Researcher: The target is cytochrome c2 from Rhodovulum adriaticum: VDVSGDAAAGEKAFRQCITCHVVVDDSGETLAGRNAKVGPNLYKVPGRHAGQIEGFRYSDSMSQAGQNGLVWVEEEFVKYVQDPTGYLREYLGDSKARGAMTHKVRKEDEAVDIYAYLASLGVHEE

The starting minibinder is: QTAEEIEEQAVDIFDEDVEANGLEENLERAVLEGQSDEDLEMFVDQASDDLVDELDEEVGLSAAQKRRLRRRLRRLYRRLIRAIKRRARRQ

Structure prediction before any mutation:
């Protein structure tokens, strides 16, 4: 995946994500965050198809986006985290769609840096 | 919009998140998998603040309205978590 941000700045900006997310690798080691389990584990989310982590219940809108082939490349991730529900509404063409993630990363540079941080922890390869 | 209409809108959004968007299922899984009370409370605080911010962007809220709505939403999230914990203990 292409990455344009600063991973060190992204680690700092990731603090806004830890209420719902952890980054836990395949061995069970916690690389980032605390013990939040409400949101999906973000390990290797760069490059991953949306809505596909087993055992997690995605909103209907995120499930549809994943079935439509959404992949978390930098540009899409950055747009999504800045306005998750608005992104899903535009992506699906459904003004009534609502995602389960209510938090917005309001600064684009933070979103770019968060993606770089996550990529430094692991990238999904097909 | 009156304060009552705004609060009703917030409850409707919360109910949709619970019923259609997977909130209850994911919270139940989190409780069963051992998310601590401290981390659950952090979720409640953030989720409540985020929903208040969303409504503020849609309709504009005074500071007093935001405080009142945040308290109501925190109670809704906590009530849901308590119900989930009671259900989990019966298993």
């Amino acid at each position: 995946v292409d990455v344009s941000g600063d991973a060190a700045a992204g680690e700092k900006a990731f603090r806004q994500c830890i209420t719902c997310h952890v980054v836990v690798d395949d061995s069970g080691e916690t690389l980032a965050g605390r013990n939040a389990k409400v949101g999906p584990n973000l390990y290797k989310v760069p490059g991953r198809h949306a809505g596909q982590i087993e055992g997690f219940r995605y909103s209907d809108s995120m499930s549809q986006a994943g079935q439509n082939g959404l992949v978390w490349v930098e540009e899409e991730f950055v747009k999504y985290v800045q306005d998750p529900t608005g992104y899903l509404r535009e992506y699906l063409g459904d003004s009534k769609a609502r995602g389960a993630m209510t938090h917005k990363v309001r600064k684009e540079d933070e979103a770019v840096d968060i993606y770089a941080y996550l990529a430094s922890l692991g990238v999904h390869e097909e | 919009q009156t304060a009552e209409e705004i609060e009703e809108q917030a409850v409707d959004i919360f109910d949709e998140d619970v019923e259609a968007n997977g909130l209850e299922e994911n919270l139940e899984r989190a409780v069963l998998e051992g998310q601590s009370d401290e981390d659950l409370e952090m979720f409640v605080d953030q989720a409540s603040d985020d929903l208040v911010d969303e409504l503020d962007e849609e309709v504009g809220l005074s500071a007093a309205q935001k405080r009142r709505l945040r308290r109501r939403l925190r109670r809704l999230y906590r009530r849901l978590i308590r119900a989930i914990k009671r259900r989990a203990r019966r298993q």

All structures and effects on binding here are computed predictions, not measurements.

If I introduce A20M+N21S+F43W, does binding go down?

Modeller: No, it is predicted to hold steady. On the binder's first helix, A20 makes a backbone hydrogen bond to target R57 and N21 rests against target S59. On the third, F43 lies against target C20 and V38. The mutant cannot be placed reliably, so its contacts are unknown. The starting sequence remains the working design.

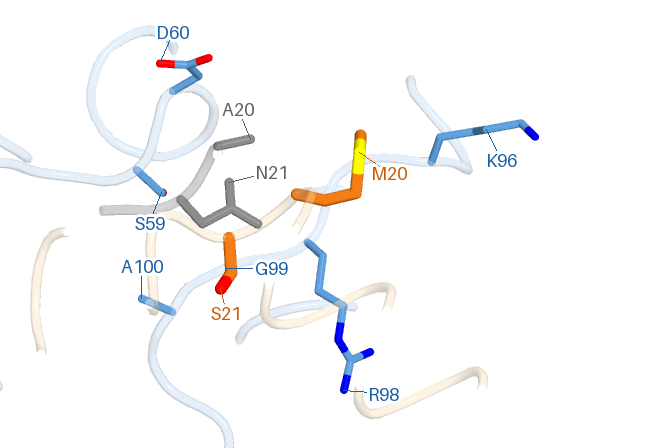
N21S and A20M near target S59, R98 and A100, with old side chains gray, new ones orange and target residues blue. Dashes in these pictures mark polar contacts in a single prediction; the text follows the consensus of the predictions, so the two can differ.

Researcher: Weaker or stronger: the binder with A20E+N21F+Q46A?

Modeller: Neither, by the prediction. Besides changing the same first-helix pair, this removes the third-helix glutamine that hydrogen-bonds to target T19 and H103. The new arrangement is too uncertain to explain why that makes little difference. Nothing is kept.

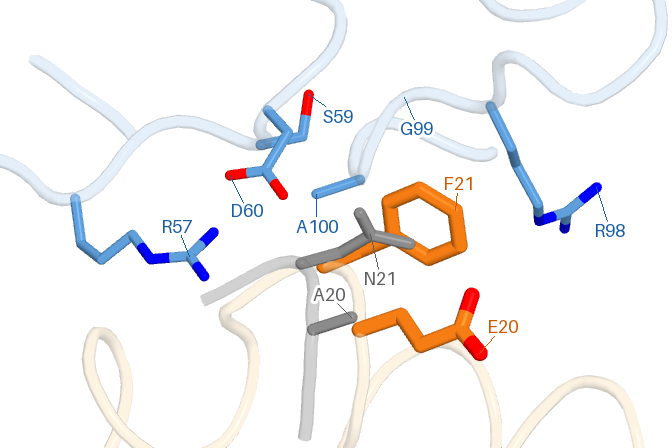
N21F and A20E near target R57, S59 and R98.

Researcher: Suppose N21S+D50Q were introduced. What would happen to binding?

Modeller: It is expected to weaken, so both are left out. Binder D50, on the third helix, sits against target T102 and H103 and hydrogen-bonds to the histidine's backbone and side chain. The longer, uncharged glutamine may fit poorly there. But binder N21, beside target S59, changes too, and the mutant's position is unresolved.

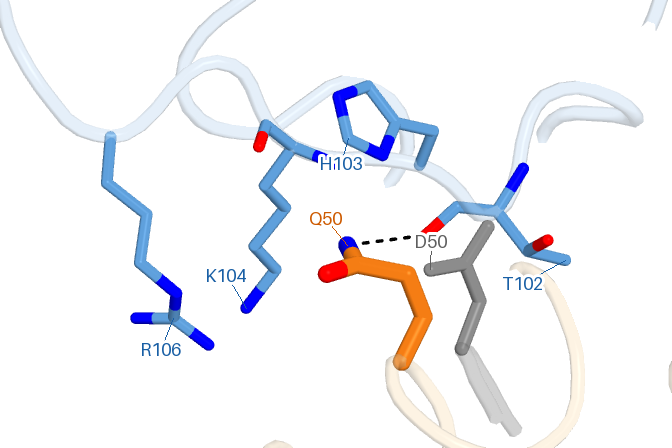
D50Q with target T102, H103, K104 and R106.

Researcher: Rank A47E against the working design: which binds more strongly?

Modeller: The mutant is predicted to be slightly stronger. Binder A47, on the third helix, has no consistent contact, whereas glutamate reaches far enough to hydrogen-bond to target T102. Binder L51 also settles against that threonine. These additions plausibly explain the small gain, and A47E joins the working design.

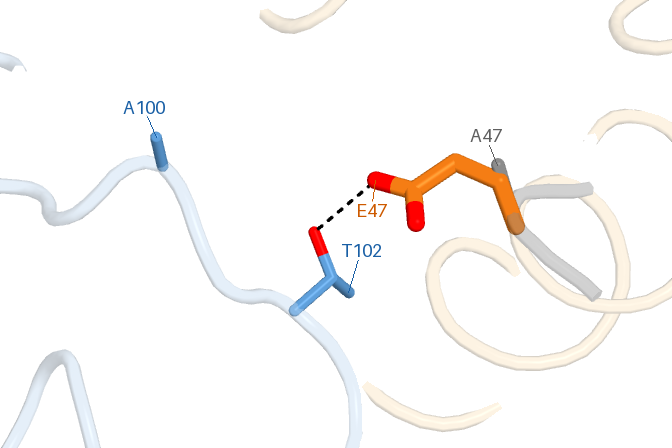
A47E with target A100 and T102.

Researcher: Does E8Q+D17L+N21L make this a better or a worse binder?

Modeller: A better one, as modelled. All three lie on the first helix, where position 8 has no stable contact before or after. D17L trades a salt bridge with target R98 for packing against target A100 and T102. N21L shifts its contact from target S59 to R98 and A100. Binder E16 now pairs with target R98, and binder Q35 gains a hydrogen bond to the backbone of target V38.

The leucines probably suit the methyl groups and arginine hydrocarbon chain of this patch, though no single substitution can take the credit. All three carry forward.

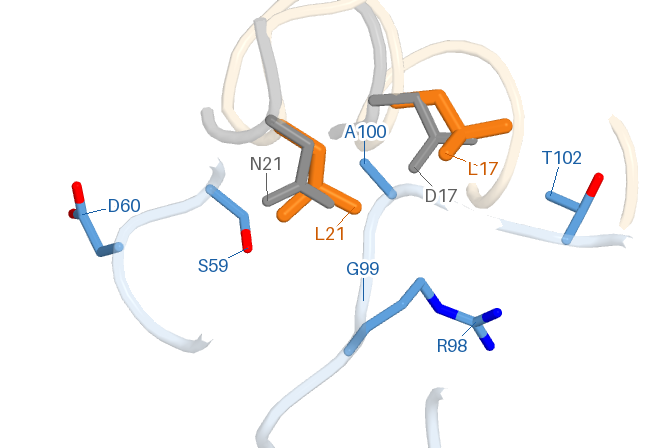
N21L and D17L with target S59, R98, A100 and T102.

Researcher: So if I introduce E33S+D50S, does binding go down?

Modeller: Yes, predicted binding drops sharply. Binder E33, on the second helix, lies against target K37, while binder D50 engages target T102 and H103. Serines are short and neutral, so they may lose both reach and attraction to this basic surface. No dependable structure emerges to confirm that, and both acids stay.

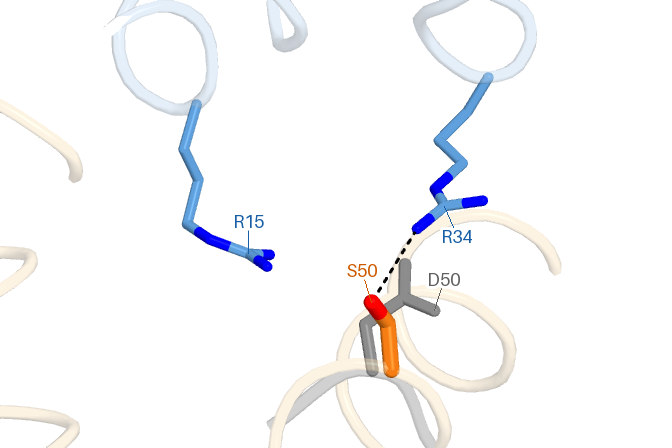
D50S, with the old binder laid onto the new pose, near target R15 and R34.

Researcher: Is the binder weaker or stronger with N26A+E57Q?

Modeller: Weaker in the prediction, so neither is adopted. On the second helix, binder N26 nestles against target F56 and R57 and hydrogen-bonds to the arginine's backbone. On the third, binder E57 forms salt bridges with target K104 and R106. The mutant's placement is uncertain, but alanine lacks the amide and glutamine the charge, and either loss could matter.

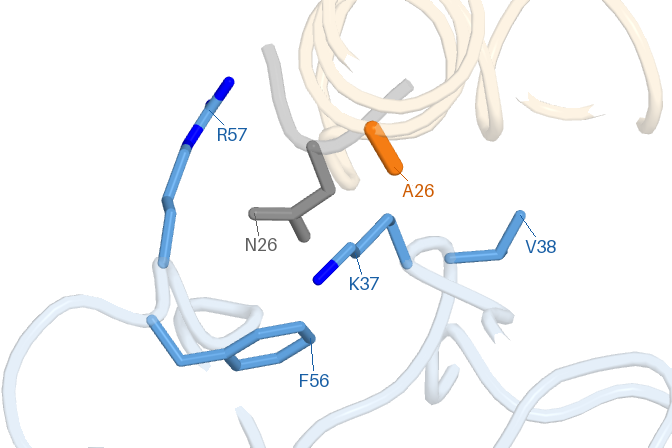
N26A with target K37, V38, F56 and R57.

Researcher: What would happen to binding with E24R+L32A?

Modeller: It is expected to improve. Neither second-helix position contacts the target consistently, before or after. Elsewhere, binder Q46 regains a hydrogen bond to target H103, and binder E16 loses its salt bridge to target R98. The contacts do not clearly explain the gain. Both substitutions enter the working design.

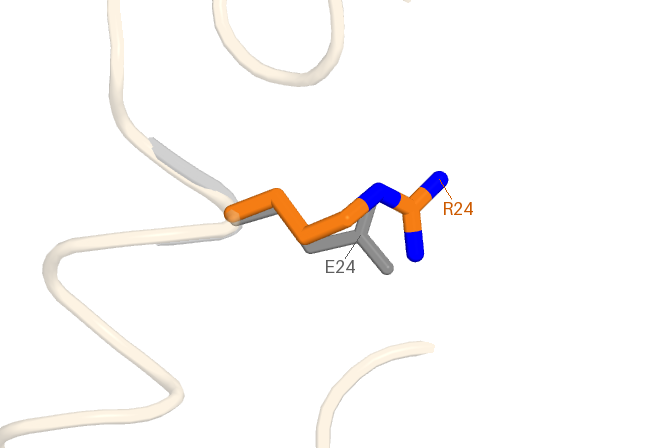
E24R, with no target residue close enough to draw.

Researcher: Which binds more strongly, the E33Q mutant or the working design?

Modeller: The working design is predicted to, so it keeps E33. Glutamine still lies against target K37, which suggests that glutamate's negative charge helps near this lysine even without a modelled salt bridge. Other contacts shift too: binder E16 and E58 gain salt bridges to target R98, binder E47 presses against target T102, and binder Q46 loses its bond to target H103.

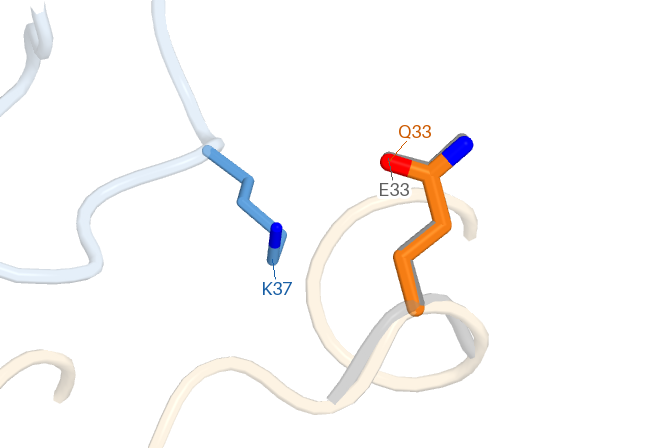
E33Q beside target K37.

Researcher: Would I13W+N26F give a better or a worse binder?

Modeller: A far worse one, computationally. Binder I13, on the first helix, only grazes target R98, while binder N26 bonds to the backbone of target R57. Phenylalanine cannot make that side-chain hydrogen bond, and either new ring might crowd the interface. With no reliable placement, the cause stays open. The pair is discarded.

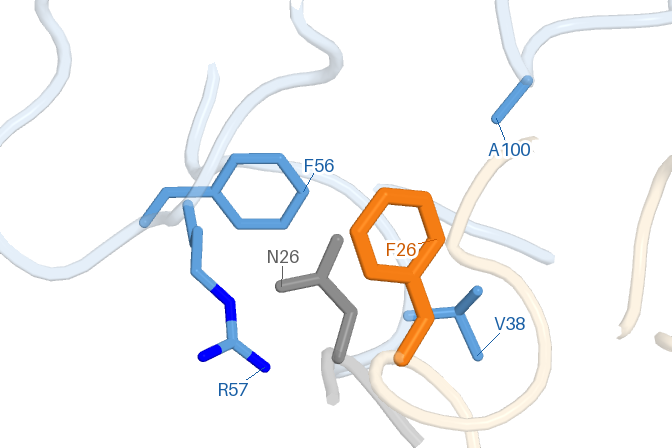
N26F with target V38, F56, R57 and A100.

Researcher: If I introduce M42H+E54Y, does binding fall?

Modeller: Yes, it is predicted to fall. Both sit on the third helix. Binder M42 spreads across target I18, T19 and R34, whereas histidine only brushes T19. Binder E54 forms a salt bridge with target R98, which tyrosine hardly reaches. Other contacts come and go, including a loss of binder L51 against target T102. Lost packing and charge pairing are likely causes, and neither substitution is kept.

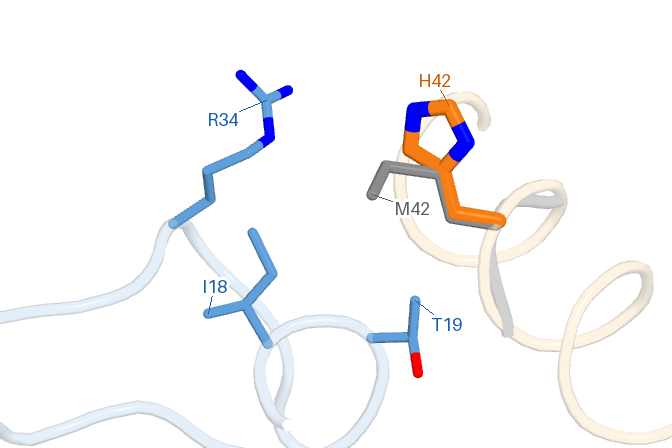
M42H with target I18, T19 and R34.

Researcher: Weaker or stronger with L21F+E38Q?

Modeller: Much weaker, as modelled. At binder position 21, phenylalanine contacts target S59 and R98, giving up leucine's contact with target A100. On the third helix, E38Q reduces a salt bridge with target R34 to a faint touch. Binder L17 also loses its packing with target T102, and binder D39 with target R34 and N35. Both patches seem to loosen, so the blame cannot be divided. The working design stands.

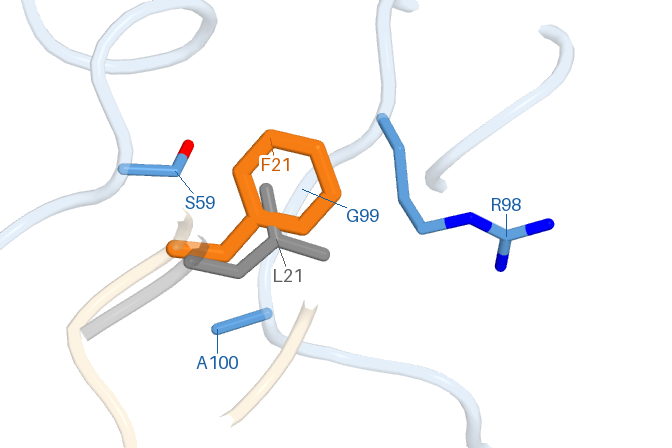
L21F with target S59, R98, G99 and A100.

Researcher: Suppose Q46A were introduced alone. What would happen?

Modeller: Probably little change in predicted binding. Alanine keeps the contact with target T19 but loses hydrogen bonds to target H103 and the backbone of target Q16. Those bonds appear dispensable, or are offset as binder E16 pairs with target R98 and binder D50 bonds to target T102. The working design retains Q46.

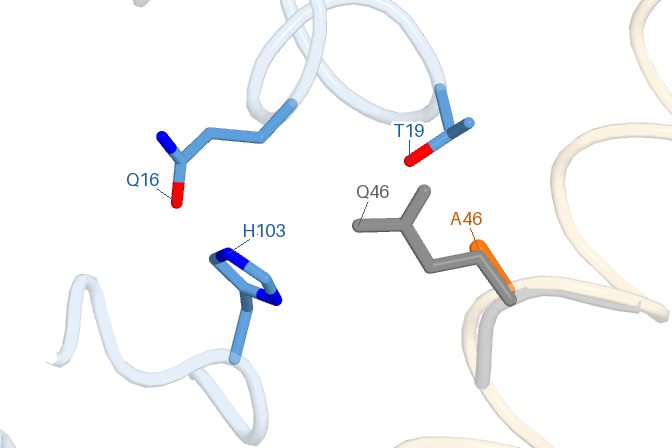
Q46A with target Q16, T19 and H103.

Researcher: How does E38Y+M42K rank against the working design?

Modeller: They look equivalent in the prediction. At binder position 38, tyrosine replaces the salt bridge to target R34 with packing against it. At 42, lysine only skims target T19, losing methionine's broader contact. The ring against arginine may compensate, and neither original side chain looks indispensable. The pair is not carried forward.

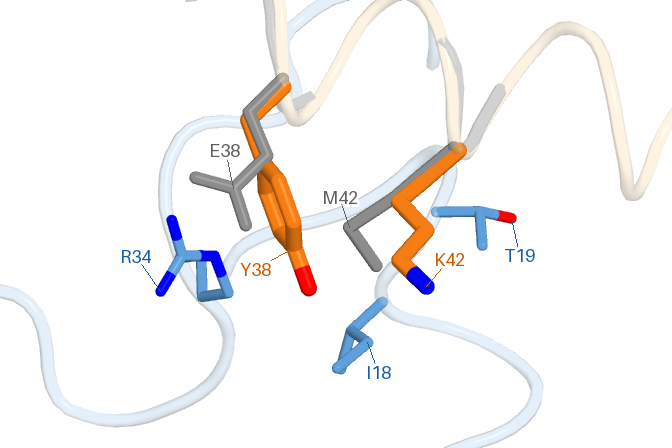
M42K and E38Y with target I18, T19 and R34.

Researcher: Does G22K+D53W make the binder better or worse?

Modeller: Neither; computed binding stays comparable. Binder G22, in a loop, scarcely meets target R57, while lysine lies against it but brings like charges together. On the third helix, D53W turns a marginal contact with target R106 into packing against target K104 and R106, but binder E57 loses its salt bridge to the latter. Gains and losses may cancel, and the working design is unchanged.

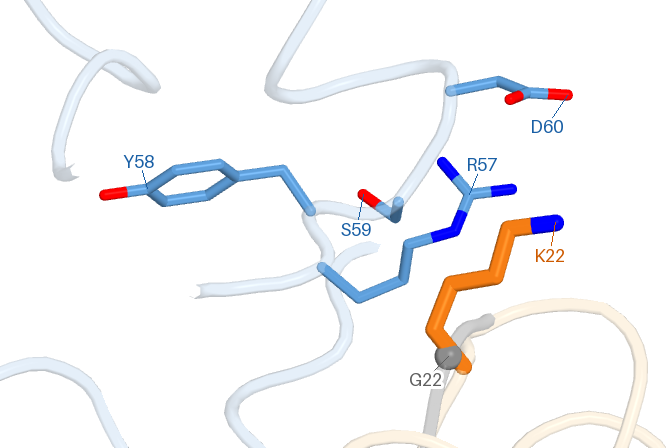
G22K with target R57, Y58, S59 and D60.

Researcher: Which design is best overall?

Modeller: The one carrying E8Q+D17L+N21L+E24R+L32A+A47E. It is predicted to bind far better than the start, with moderate confidence in its interface. Its sequence is: QTAEEIEQQAVDIFDELVEALGLRENLERAVAEGQSDEDLEMFVDQESDDLVDELDEEVGLSAAQKRRLRRRLRRLYRRLIRAIKRRARRQ

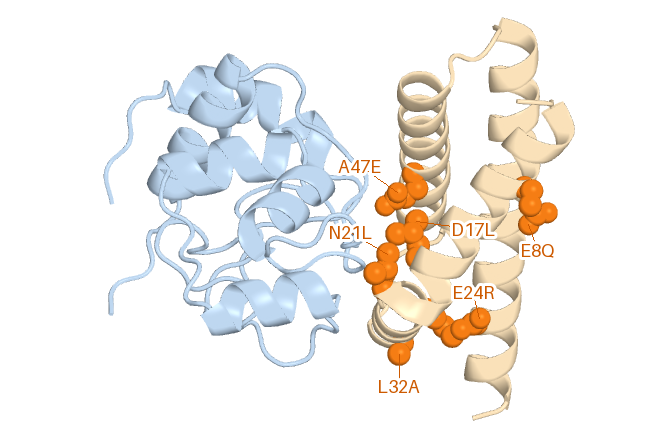
The final complex, with the target pale blue, the binder pale orange and side chains that differ from the start as orange spheres.

Researcher: What does this target want from a binder?

Modeller: The predictions favor nonpolar packing combined with acids facing the target's basic loops. Leucines at binder positions 17 and 21, introduced together, cover the patch around target A100. Binder E47 adds a modest gain at target T102, and binder E33 does better than its neutral counterpart at target K37.

Mutants with paired substitutions suggest, less firmly, keeping binder N26 for the backbone of target R57, binder D50 for target H103, and binder E54 and E57 for target R98, K104 and R106. Binder position 46 tolerates alanine, while the result at 38 and 42, facing target R34, depends on the combination.

The predictions disfavor mutants that strip away those acids or the amide at binder position 26, and those tried with phenylalanine at 26 or in place of L21.